# Mutations in a minibinder against a bacterial 2Fe-2S protein

The target was a bacterial protein containing a 2Fe-2S iron-sulfur cluster binding domain, and the binder was a helical design of 68 residues.

Target sequence: MPTVKFEYGDETFEVTAEIGESVMMAAARNRVPGIDADCGGGCSCATCHVYAPDGAALPAPSDMEKDMLDFADALTDASRLSCQIVVTPSMDGVTYVIPKL

Starting binder: YYEYYFFYYFYRLIREAAKHGASPSMIRTYRRIARYFRENGDYERAYRIFRFIARFFEERFGIRFDFD

This is the structural model for those sequences.
């Protein structure tokens, strides 16, 4: 099971994720702050916004993710909605940064 | 023409989100969406986004929005 890391402000959280769950779900299940599960993976709230690292090799966002993401706070080129990122073995050791607004 | 109905339903959607305890971030996002469409008139994109969000509220809270 891959280990996924989250940075929120000055804090770092390390969680063991299940392959096939969303990154958002791994964070919420482990009570990582800054990521709400309000939309439950429906991509309708942008509260699961994270910054993905360069070279994370994530699939391109769908049109739906792009539409919602355009309206998230503090957008960067690294922005993704974590509910749309499905955990794979290649994500072991990957760190996602949660925006602290 | 269409903008009347879009904004009526979108502001209702915002009110329903607030009633169901939506986070301030979620409410800000929805208000930003409303402002974008008021300023740009891209109603095809607006309709797509509203239908997606309305489906979420329908599935989670049983709230129906009539988008034609």

The target site comprised a cysteine-rich loop (D36 to T47) and a helical stretch where M64, M68 and F71 lay near acidic D67, D70 and D73. All structures and outcomes were computed, and none was measured in a laboratory. Each mutant was compared with its template, the best design up to that point.

## T29->D + R45->M + I53->S

Binder T29 lay in helix 2, and R45 and I53 in helix 3. Their contacts were unknown because the starting design could not be placed reliably on the target. The mutant ranked lower. It also lacked a dependable pose, leaving no structural explanation.

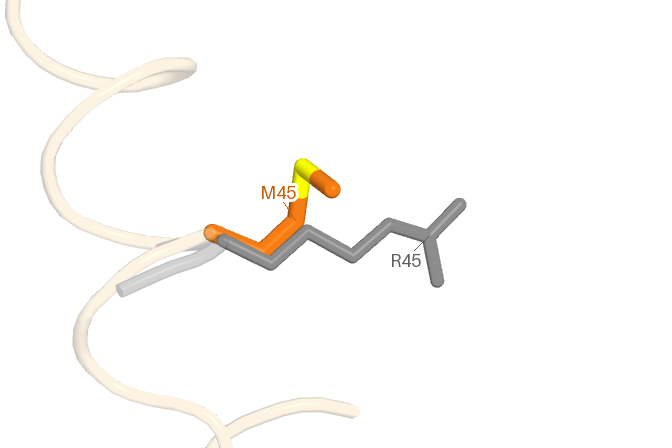
R45->M, with the old binder overlaid on the new pose, the old side chain gray and the new orange; target residues, blue elsewhere, are too distant to appear. Only one of the repeated predictions is pictured each time, with dashes for its possible hydrogen bonds; the text goes by what most predictions agree on, which may be fewer bonds.

## T29->K + R32->L + F56->H

Binder T29 and R32 in helix 2 and F56 in helix 3 had no assignable partners. Predicted binding was reduced. Placement stayed uncertain, as did the cause.

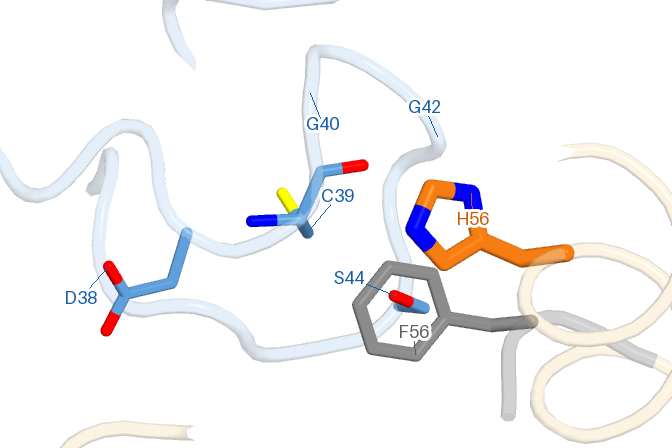
F56->H near target D38, C39 and S44.

## S25->N + R32->A

Both mutations fell in binder helix 2, whose contacts remained undefined. Together they were expected to hurt. No trustworthy complex emerged, although this mutant shared the loss of R32 with the previous one.

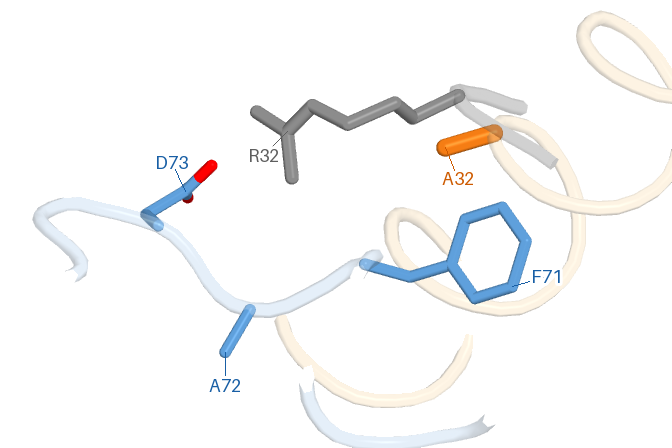
R32->A beside target F71, A72 and D73.

## Y2->P + T29->F

Neither Y2 in binder helix 1 nor T29 had known contacts. This mutant ranked higher and became the template. The binder now had a defined position, with F29 against target C45, A46, M68 and F71, while P2 made no lasting contact. The ring probably anchored it by bridging the target's loop and helix, although the mutations were not tested separately.

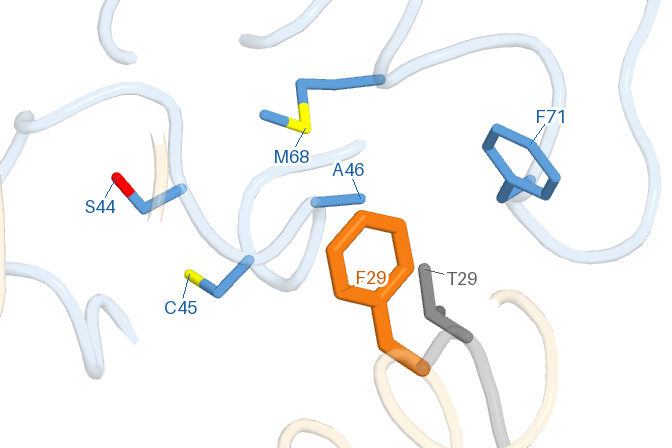
T29->F among target C45, A46, M68 and F71.

## F29->I + R32->K + R60->Q

Binder F29 occupied that hydrophobic patch, and R60 grazed target C39 and G40. Binder R32 lay against target F71, hydrogen-bonded to its backbone and formed a salt bridge with D73. Predicted binding was essentially unchanged, and the template was retained. K32 reproduced the arginine's interactions, I29 reached only A46 and F71, and Q60 had no stable partner. New packing of binder F52 against target S44 may have offset the losses.

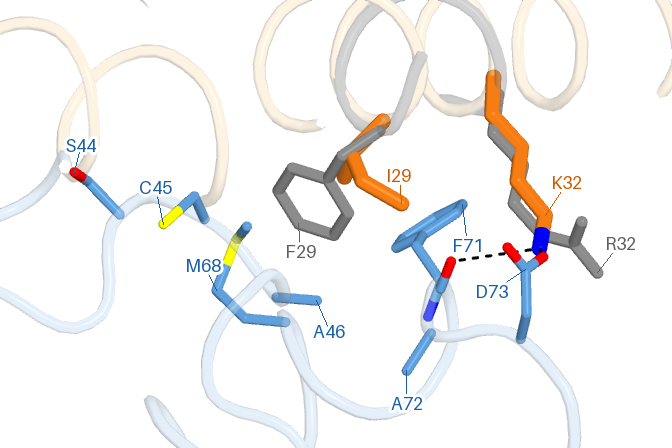
F29->I + R32->K with target A46, M68, F71 and D73.

## S25->R + D42->E + F52->N

Binder S25 brushed target D36 and T47, loop residue D42 had no regular contact, and F52 in helix 3 rested on target C43, M64 and M68. The mutant ranked about level and was not kept. R25 paired with D36, while N52 hydrogen-bonded to the C43 backbone and touched M64. These polar gains may have balanced lost packing on M68 and a lost backbone bond between binder S23 and target D38.

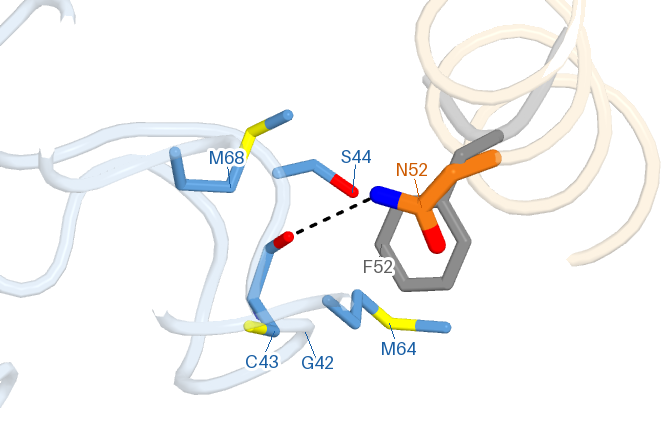
F52->N near target C43, M64 and M68.

## I49->K + F52->Y + F56->E

In binder helix 3, I49 touched target D67 and F71, F52 met C43 and the methionines, and F56 covered C39 and S44. Predicted binding was sharply reduced. The pose became unreliable, plausibly because charges at 49 and 56 were costly to bury where hydrophobic side chains had been.

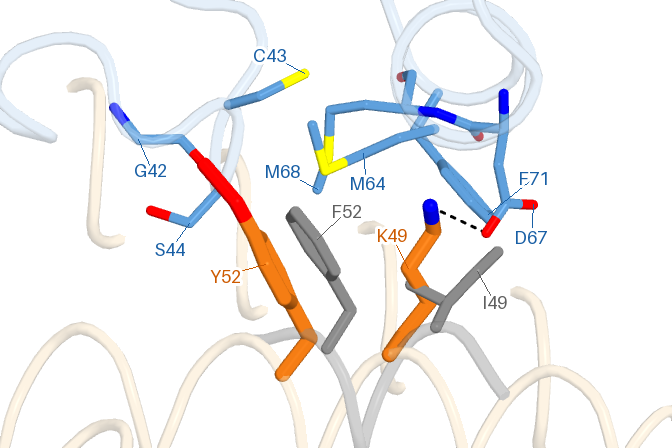
I49->K + F52->Y with target C43, M64, D67 and F71.

## F29->Q + I49->Y + F56->V

Binder F29 and I49 both contacted target F71, while F56 lay on the cysteine loop. The mutant ranked far lower and could not be positioned with confidence. Added polarity at 29, extra bulk at 49 or shorter reach at 56 could each have disrupted packing.

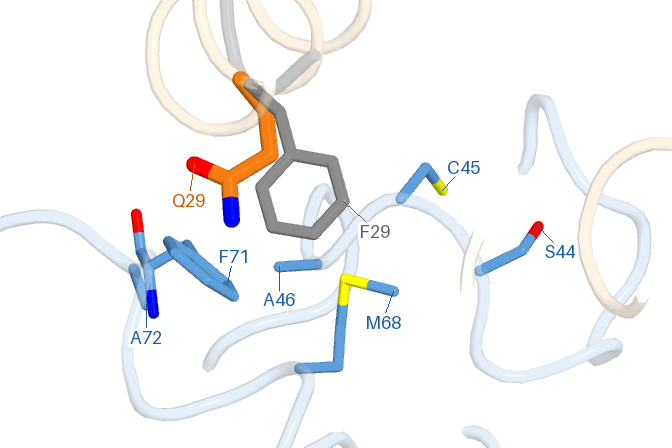
F29->Q among target C45, A46, M68 and F71.

## R45->Q + F56->L

Binder R45 formed salt bridges with target D67 and D70 and touched F71; F56 met C39 and S44. This pair was expected to hurt severely, and no credible pose remained. Glutamine lacks the charge for those bridges and leucine lacks a flat aromatic face, so either could have been responsible.

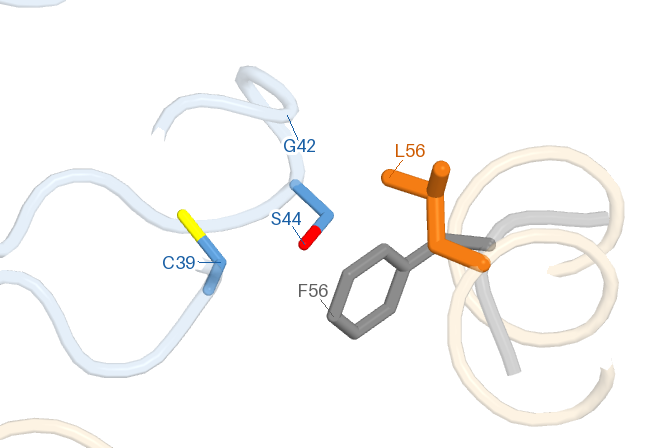
F56->L beside target C39, G42 and S44.

## R48->Y + F56->L

Here F56, on the same loop contacts, was replaced alongside binder R48, a helix 3 salt-bridge partner of target D67. The mutant was predicted to bind worse, and its placement was uncertain. The recurrence cast suspicion on F56->L, but both mutants carrying it had also lost an arginine.

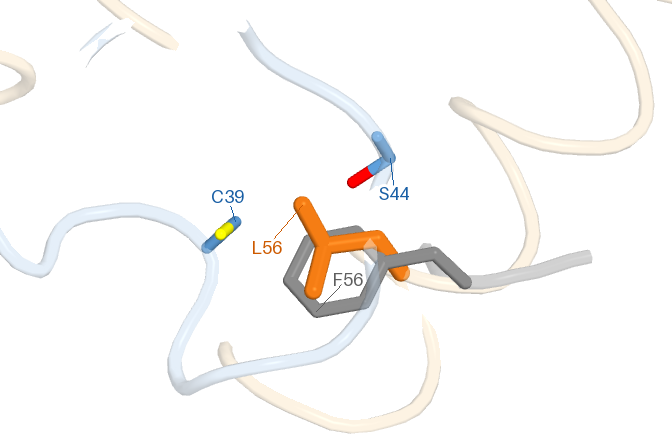
F56->L with target C39 and S44.

## S23->R + I49->R

Binder loop residue S23 hydrogen-bonded to target D38, and I49 sat against D67 and F71. Predicted binding was greatly reduced, with no interpretable pose. Despite the nearby acidic residues, arginine may have been too large at either position.

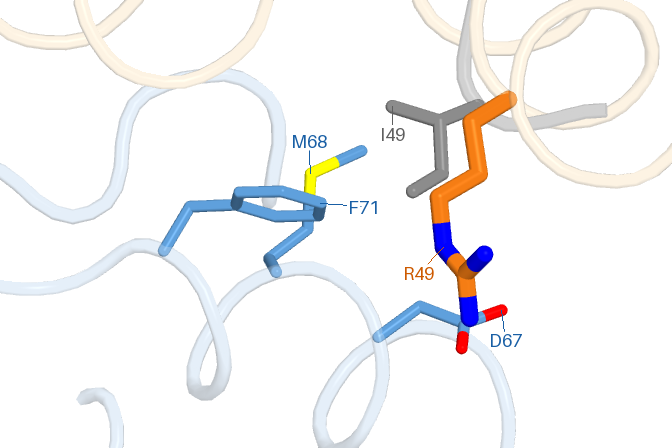
I49->R overlaid on the template's pose, near target D67, M68 and F71.

## R32->K + F52->H + F57->A

Binder R32 engaged target F71 and D73, F52 touched C43, M64 and M68, and F57 in helix 3 had no consistent contact. Predicted binding was improved, and all three mutations were carried forward. H52 hydrogen-bonded to target S44 and the G42 and C43 backbones while still touching M64. K32 preserved the existing interactions, and A57 stayed off the target. Histidine plausibly suited the loop by combining a compact ring with polar atoms, though its effect was not isolated.

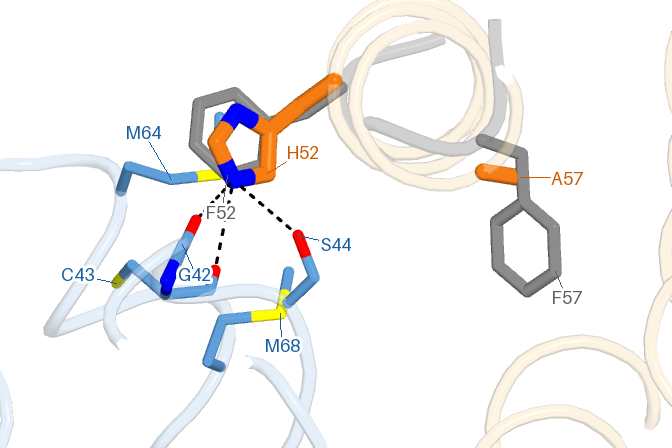
F52->H + F57->A with target G42, C43, S44 and M64.

## E16->R + M26->L + K32->R

Binder E16 in helix 1 had no steady partner, M26 in helix 2 touched target D38 and C45, and K32 held F71 and D73. The mutant was predicted to bind better and replaced the template. L26 met D38 and T47, R32 kept the lysine's partners, and R16 remained unengaged. Binder S23 and S25 gained hydrogen bonds to D38 and D36, respectively, while Y30, H52 and R60 lost bonds to the loop backbone. An adjusted loop fit or greater positive charge near an acidic target may have helped.

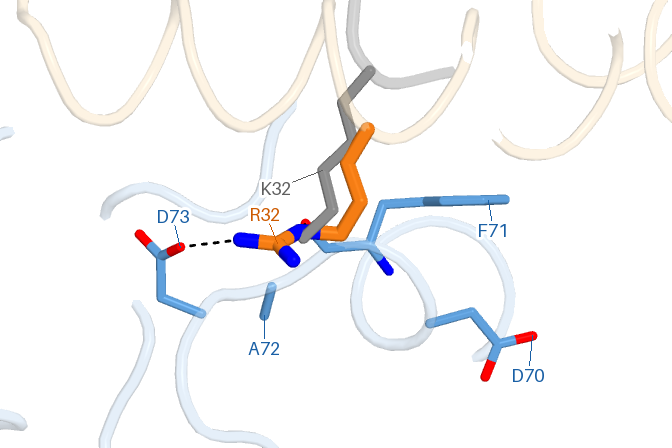
K32->R beside target D70, F71 and D73.

## L26->Y + R32->L + I49->V

Binder L26 contacted target D38 and T47, R32 engaged F71 and D73, and I49 now touched M68 and F71. The mutant ranked much lower and had no settled pose. Possible causes were crowding at 26, loss of the D73 salt bridge and thinner packing at 49.

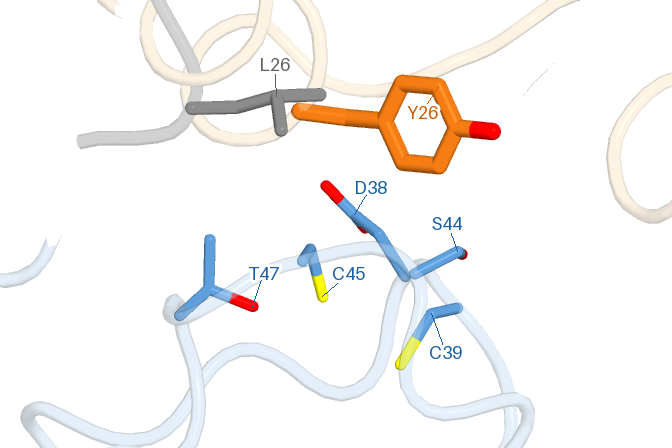
L26->Y near target D38, C45 and T47.

## L26->M + H52->R

Binder L26 lay on target D38 and T47, while H52 bonded to the C43 backbone and touched S44, M64 and M68. Predicted binding was reduced by a wide margin. M26 returned to D38 and C45, and R52 kept the methionine contacts but lost the loop. Because earlier templates had tolerated M26, arginine was the likelier cause.

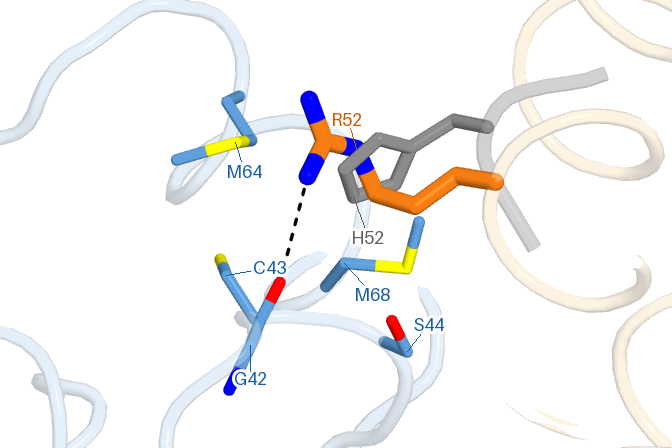
H52->R with target C43, S44, M64 and M68.

## F29->V + H52->W

Binder F29 spanned target C45, A46, M68 and F71, and H52 linked C43 and S44 with the methionines. The mutant was predicted to bind far worse. W52 still hydrogen-bonded to the loop, but V29 lost C45, and positions 29, 49 and 52 all lost M68. That collective loss may have mattered, since I29 had shed the same contacts as V29 without an evident penalty.

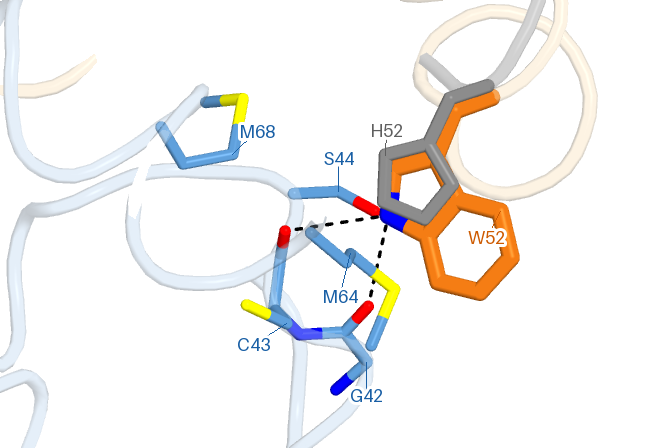
H52->W with target G42, C43, S44 and M68.

## Y1->S + F6->M

Neither binder Y1, at the N terminus, nor F6, in helix 1, consistently touched the target. The mutant ranked higher and became the template. S1 and M6 also stayed clear, and binder I49 lost its contact with target M68, so the contacts did not explain the gain.

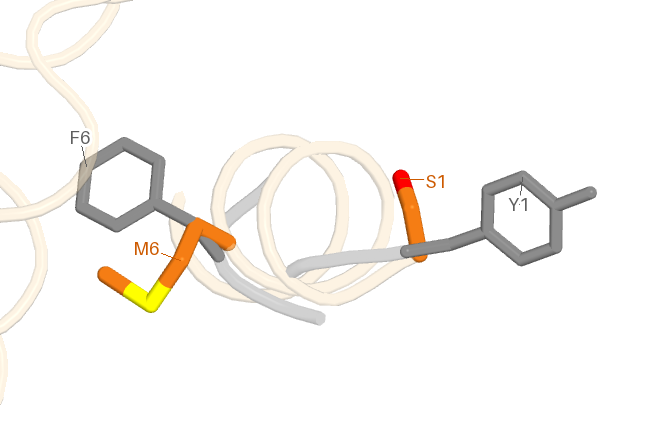
Y1->S + F6->M, with no target residue near enough to appear.

## E3->D + S25->R

Binder E3 in helix 1 had no stable contact, whereas S25 hydrogen-bonded to target D36. The pair was expected to hurt and was not kept. D3 stayed unengaged, and R25 formed a salt bridge with D36 and touched T47. Despite some gains elsewhere, binder S23 lost its D36 packing and backbone bond to D38, and L26 lost T47. Here, as in the earlier S25->R mutant, arginine may have unsettled its neighbours.

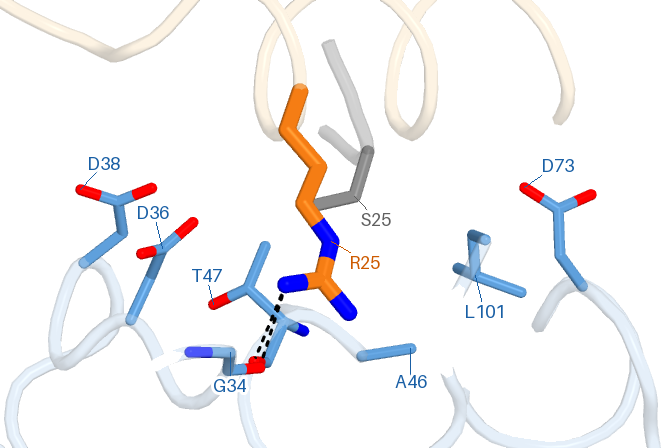
S25->R near target D36, D38 and T47.

## The final design

The best design carried Y1->S + Y2->P + F6->M + E16->R + M26->L + T29->F + F52->H + F57->A. It ranked far higher than the start and had a confidently predicted interface.

Final binder: SPEYYMFYYFYRLIRRAAKHGASPSLIRFYRRIARYFRENGDYERAYRIFRHIARFAEERFGIRFDFD

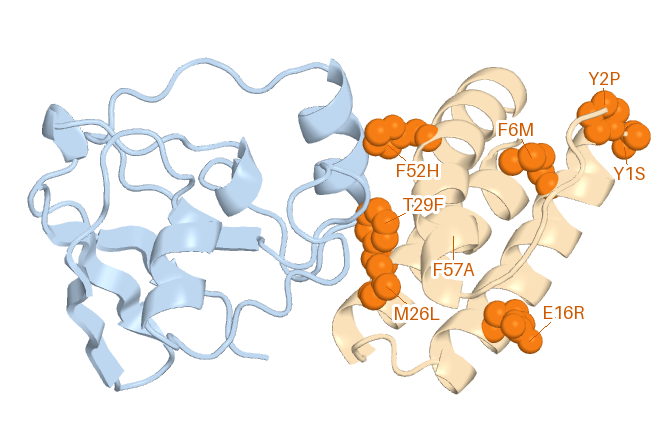
The final complex, with the target pale blue, the binder pale orange and side chains that differ from the start as orange spheres.

## What the target wants from a binder

The predictions favored a hydrophobic centre, with binder F29 spanning target C45, A46, M68 and F71; isoleucine appeared tolerable there. Binder I33, Y36, F37 and I49 surrounded target F71, I53 met S44 and M68, and F56 covered D38, C39 and S44. At 52, they favored a compact side chain such as histidine, able to hydrogen-bond to the loop backbone while touching the methionines.

Around this centre, they favored positive charge, with binder R28 and R32 facing target D73 and R45 facing D67 and D70; lysine also served at 32. Small polar S23 and S25, with L26 beside them, fitted target D36, D38 and T47.

The predictions disfavored mutants that replaced I49 or F56, removed the charge at 32, 45 or 48, put glutamine or valine at 29, or introduced R23, Y26, R52 or W52. R25 brought no evident benefit despite its salt bridge. Because mutations always came in groups, these preferences remain inferences.